# Refining a minibinder against an anti-sigma factor antagonist

The starting design was an 85-residue helical minibinder with no well-defined position on its target, an anti-sigma factor antagonist from Actinomadura.

Target: MRTLPGRDRPGQRRPRGRGEERMTVWRTTGDEDGLEPGDRVSPGRGPRYDVVELDTPLLRVVATATAPRLLMSGEVDVSNAREVTRALGAARDRAPGDVHVDLAAVEFVDVAGLRAFTLAACGLHEGDRPLVLHAVAPHIERLFELIGWCAAPGLEIHCRPAGR

Starting design: SKKERLRRLAERILRKIKENYEKYKELRKKIKNKQVDEALEFLEKAEEAVKEEIESGDFSEEILKLLARNLEYLPRLMEKIIASQ

Here is the predicted structure of the unmutated complex.
Amino acid sequence: MRTLPGRDRPGQRRPRGRGEERMTVWRTTGDEDGLEPGDRVSPGRGPRYDVVELDTPLLRVVATATAPRLLMSGEVDVSNAREVTRALGAARDRAPGDVHVDLAAVEFVDVAGLRAFTLAACGLHEGDRPLVLHAVAPHIERLFELIGWCAAPGLEIHCRPAGR
Amino acid sequence: SKKERLRRLAERILRKIKENYEKYKELRKKIKNKQVDEALEFLEKAEEAVKEEIESGDFSEEILKLLARNLEYLPRLMEKIIASQ
């Protein structure tokens, strides 16, 4: 069955993230923010990642308790793709709205990892909730494009600003 | 030259793509699993992309390295699929 030309993804409203202060809300502080674990952040700072979904030497996945936001650090591959899928589902179930994933600290994703993101996006699409991947490395974005999974319903990919 | 080095890398990657493709085709005969179909689709797209680079002589070192690394993980994915049956 072929996809009809011009079919819009249902529930996708004009995304605001790309032109809006260049990800001020989406940008999470990495290990550079200077806060100790457990420190309370002041109002107006970036998200607080109080929920630890996965913490291994290869991949750390943390999430906010009050919004469907995640931060991932390391590599997403066949060894942890199931846990990534579970974390995305938990974030979806924890709060309403688009699900946002900060990938600024992710340098590698294999086919199992790509699948985990793609399937989560498809599941979210049924509820008009995009999965929004932020700060995606250009080579990871190209891998999504290579296999055609960038067109998955409900998936939005925002490439890193030219990293310096 | 760098172009000759990248051509050799692309040709090695193409051989590994074909090797993994044949293994996943054999698995597909035994197991009905969407991940097997998805791995085959990935390998088909990767083969097409690498063949185009070889034919054009325009190589992306970053894409070739990413594909090479993904190919190392495909046997592990196969093992996990089999174990999930």

All structures and effects on binding described here were computed, not measured. Changes always refer to binder residues, and each candidate was compared with the working design, the highest-ranked sequence accepted up to that point.

## 1. A49E

The first candidate placed a negative charge in helix 2, where A49 had no assignable target partner. It was predicted to bind more weakly and was set aside. Its placement remained too uncertain to suggest why.

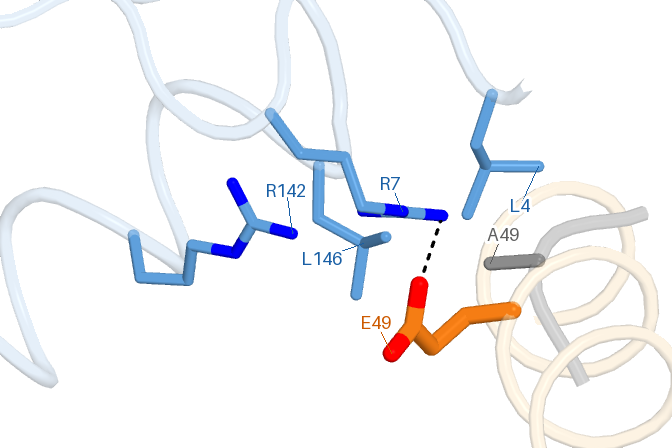
A49E with target L4, R7, R142 and L146, showing the old side chain in gray, the new one in orange and target residues in blue. These views use one predicted model apiece and draw its polar contacts as dashes; the discussion ignores those that don't recur across predictions.

## 2. E38W and L67K

E38W put a large aromatic ring in helix 2, and L67K put a charge in helix 3; neither original residue had defined contacts. The candidate ranked lower, and no reliable binding arrangement emerged to explain the result.

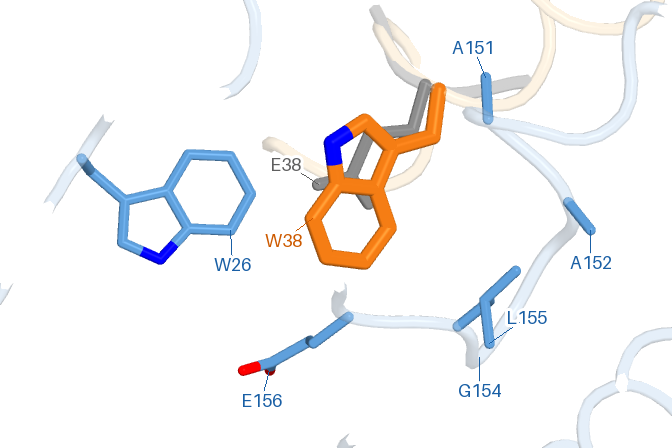
E38W with target W26, A151, L155 and E156, the old binder overlaid on the new pose.

## 3. E38K and S60F

E38K reversed a charge, while S60F made a small polar loop residue bulky and hydrophobic. Together they were predicted to weaken binding. Contacts were uncertain both before and after, leaving the cause open.

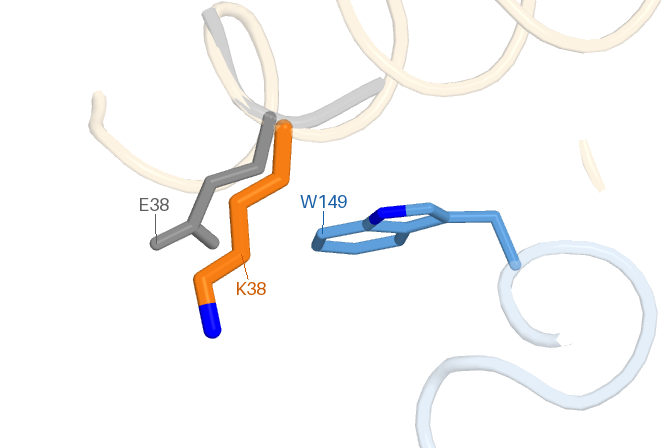
E38K with target W149, the old binder overlaid on the new pose.

## 4. R69G and K80V

R69G and K80V removed two positive charges from helix 3, neither with an established partner. The pair was predicted to be about neutral and was not kept. In this model, V80 rested against target V78 and G69 only grazed target F108, but these contacts brought no clear advantage.

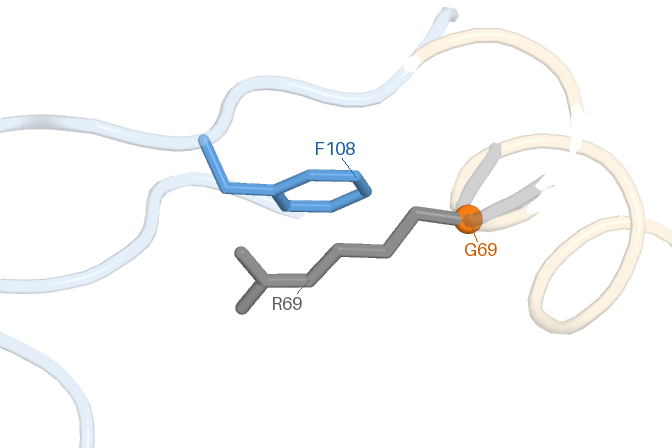
R69G with target F108, the old binder overlaid on the new pose.

## 5. A46R and S60G

Again on the poorly positioned starting design, A46R added a long basic side chain to helix 2 and S60G removed a side chain from the loop. Weaker binding was predicted, with no trustworthy interface from which to infer a reason.

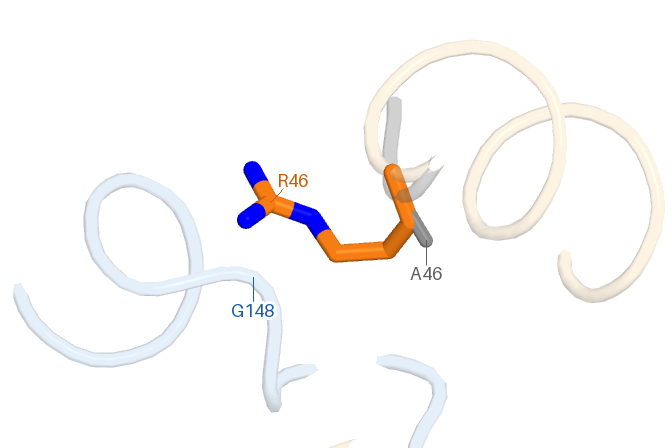
A46R with target G148, the old binder overlaid on the new pose.

## 6. E38F

E38F exchanged a glutamate of uncertain contacts for a hydrophobic ring. The ranking was essentially unchanged, and the binder still lacked a settled position. E38 was retained.

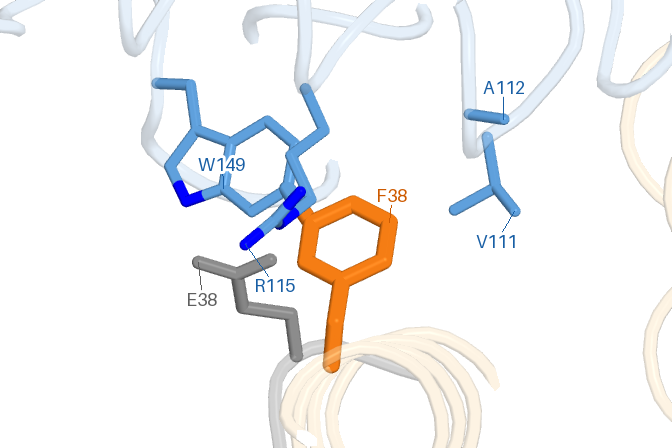
E38F with target V111, A112, R115 and W149.

## 7. F42A and L66V

F42A in helix 2 and L66V in helix 3 shrank two hydrophobic side chains whose partners were undefined. This combination was predicted to be deleterious. Less nonpolar surface may have been available for packing, although no dependable contacts supported that explanation.

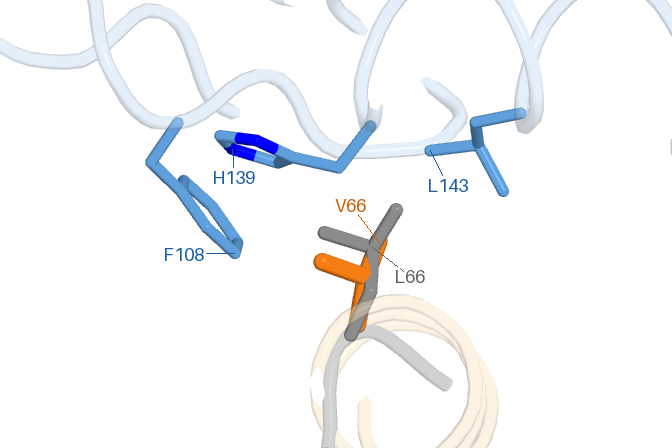
L66V with target F108, H139 and L143.

## 8. L67R and L74V

Two helix 3 leucines without assigned contacts were replaced, one by charged arginine and the other by smaller valine. The candidate ranked lower, for reasons its uncertain placement could not reveal. The starting sequence remained the working design.

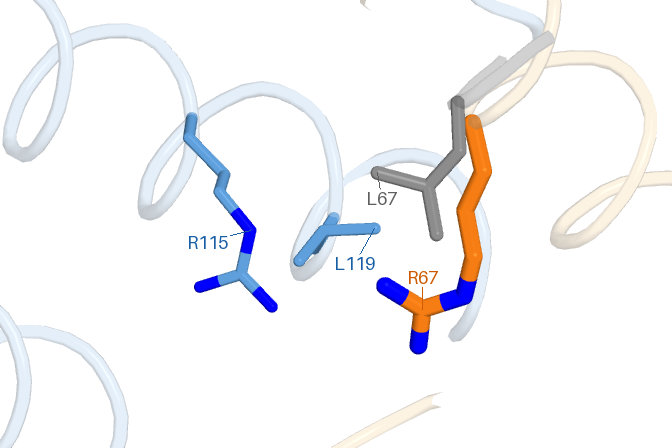
L67R with target R115 and L119, the old binder overlaid on the new pose.

## 9. S60D and E62K

S60D added a negative charge to the loop, and E62K reversed a nearby charge in helix 3. Neither old residue had a defined partner. The candidate was predicted to bind far more tightly and became the working design.

D60 formed a salt bridge with target R142, while K62 lay against target H139. The new charge pair plausibly helped fix the binder against this target helix, which neither phenylalanine nor glycine at position 60 could have done in the same way. Because the changes came together, their contributions could not be separated.

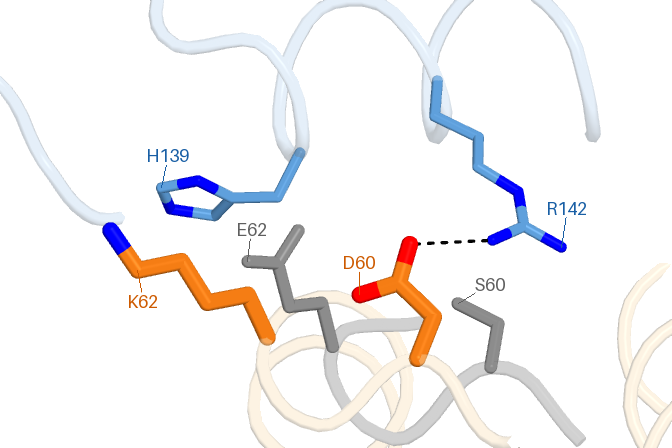
S60D and E62K with target H139 and R142.

## 10. I63F

I63F enlarged a helix 3 residue that touched target R142. The change was predicted to weaken binding, so the working design kept I63.

F63 still touched R142, but contacts shifted elsewhere. K62 gained a salt bridge with target E107, L66 reached target I140, and Y73 traded target D77 for V78. Meanwhile, E38 and A49 lost target W149 and L146, respectively. In this background, accommodating the ring may have cost more across the interface than it returned.

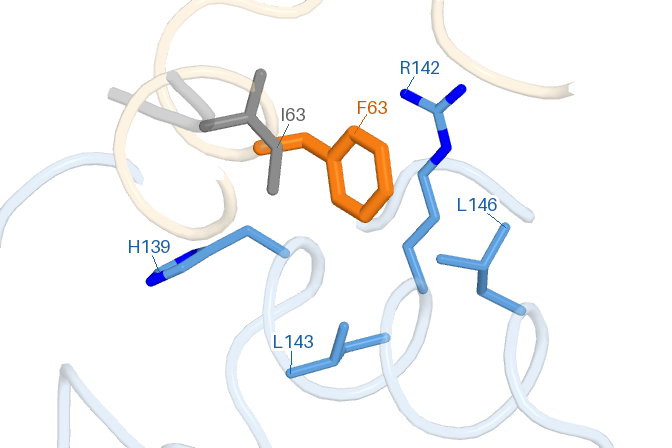
I63F with target H139, R142, L143 and L146.

## 11. Q35D

Q35, in helix 2, lay against target R115; Q35D made it shorter and negatively charged. The candidate ranked far lower and was dropped.

D35 made no lasting target contact, and the salt bridge between binder E53 and target R142 also disappeared. Aspartate was probably too short to reproduce the glutamine's packing. An opposite charge nearby does not guarantee a salt bridge, which also requires suitable reach and direction.

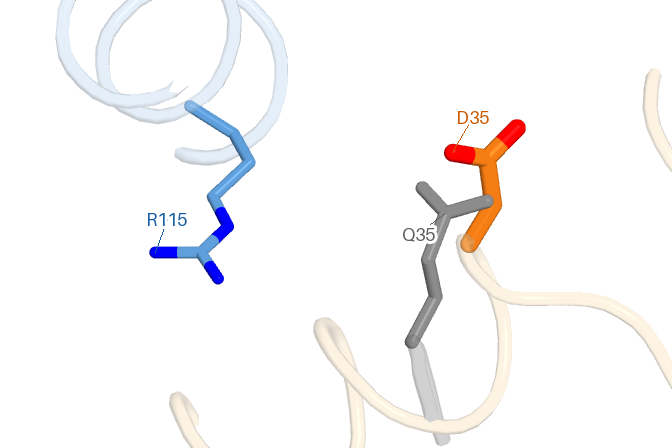
Q35D with target R115.

## 12. L66V and R76W

L66V shortened a leucine nestled among target F108, H139 and L143, while R76W replaced an arginine touching target V78. Much weaker binding was predicted, and neither change was kept.

V66 no longer reached F108, and W76 found no steady partner. Binder N70 also lost its hydrogen bond to the backbone of target V109, and Y73 lost target D77 and D110. Helix 3 appeared to have loosened from the target's loops, though either change could have been responsible.

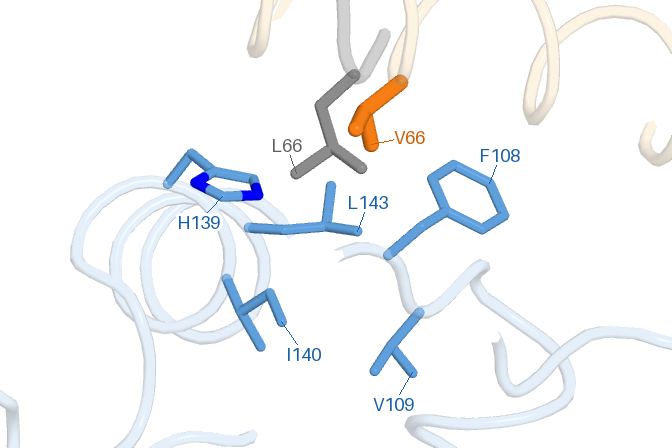
L66V with target F108, V109, H139, I140 and L143.

## 13. Y73K

Y73, in helix 3, rested against target D77, F108 and D110. Its replacement by lysine was predicted to strengthen binding, and Y73K joined S60D and E62K in the working design.

K73 preserved all three contacts and added a salt bridge with D77. Elsewhere, R76 gained target S79 and A49 lost target L146. Lysine probably suited this acidic patch because its hydrocarbon stem could still pack while its tip supplied a complementary charge.

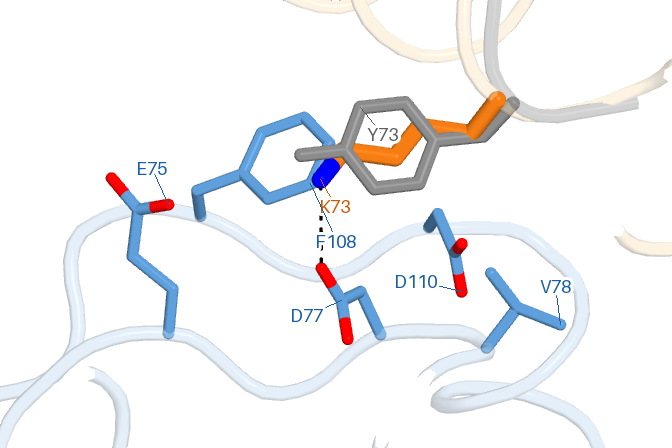
Y73K with target E75, D77, V78, F108 and D110.

## 14. E38M and F42V

E38M removed a glutamate that formed a salt bridge with target R115 and touched target W149. F42V, a turn along helix 2, removed a ring lying against target V111 and I147. The pair was predicted to be strongly deleterious and was discarded.

M38 kept both neighbors but could not form the salt bridge. V42 retained its partners and added W149, and A49 and I63 gained target L146 and L143, respectively, but K80 lost its hydrogen bond to the backbone of target V78. The loss of polar interactions, aromatic bulk or both may have outweighed the added contacts. E38F had been neutral earlier, but in a design with no established salt bridge to lose.

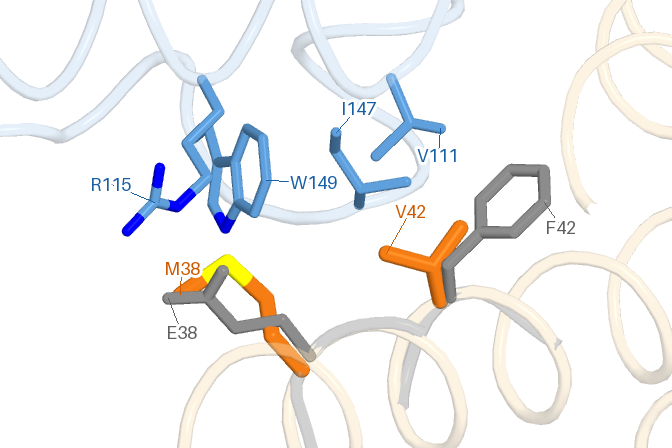
E38M and F42V with target V111, R115, I147 and W149, the old binder overlaid on the new pose.

## 15. K34E and I63F

K34E reversed the charge of a helix 2 lysine with no persistent target contact, and I63F enlarged the residue beside target R142. This candidate ranked higher, and both changes were carried forward.

E34 formed a salt bridge with target R115. F63 touched target R142 and L143, while F42 gained target L143 and L146. Since I63F alone had ranked lower, the new salt bridge was a plausible source of the gain. However, K34E was never tested alone, and the ring may have fitted better alongside E34 and K73.

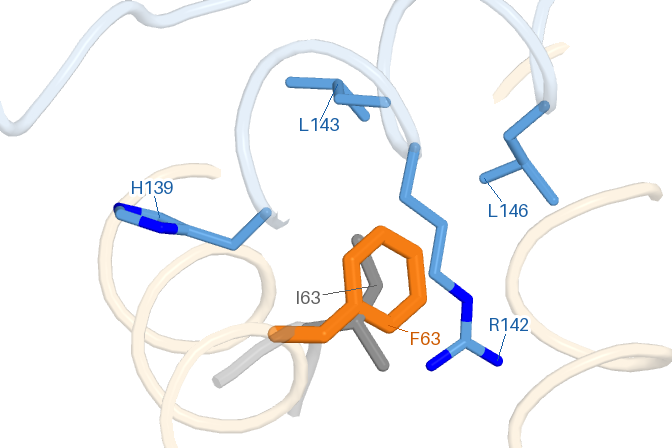
I63F with target H139, R142, L143 and L146.

## The final design and the target's preferences

Candidate 15 was the best overall, carrying K34E, S60D, E62K, I63F and Y73K. It ranked far above the start and had a confidently modelled interface.

Final design: SKKERLRRLAERILRKIKENYEKYKELRKKIKNEQVDEALEFLEKAEEAVKEEIESGDFDEKFLKLLARNLEKLPRLMEKIIASQ

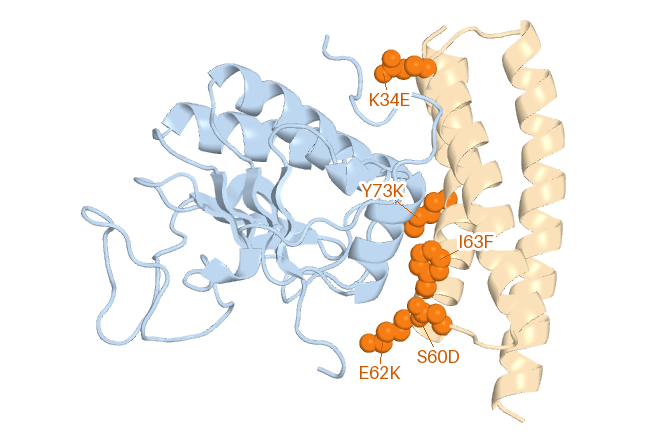
The final complex, with the target in pale blue, the binder in pale orange and side chains differing from the start as orange spheres.

The predictions favored a hydrophobic center with large side chains: binder F42 against target V111, L143, L146 and I147, and binder L66 against target F108, H139, I140 and L143. Phenylalanine at position 63 was favored only in combination with other changes.

Around this center, the preferred design matched the target's charges. Acidic binder residues 34 and 38 paired with target R115, and 53 and 60 with target R142. Basic residues 69 and 73 paired with target E75 and D77. Binder N70 hydrogen-bonded to the target backbone at V109 and V111, as K80 did at V78, while K62 lay against target H139.

The predictions argued against shortening Q35 to aspartate, and against paired changes that shrank F42 while neutralizing E38, or shrank L66 while placing tryptophan at 76. Overall, they favored full-sized hydrophobic side chains at the center, surrounded by complementary charges able to reach their partners.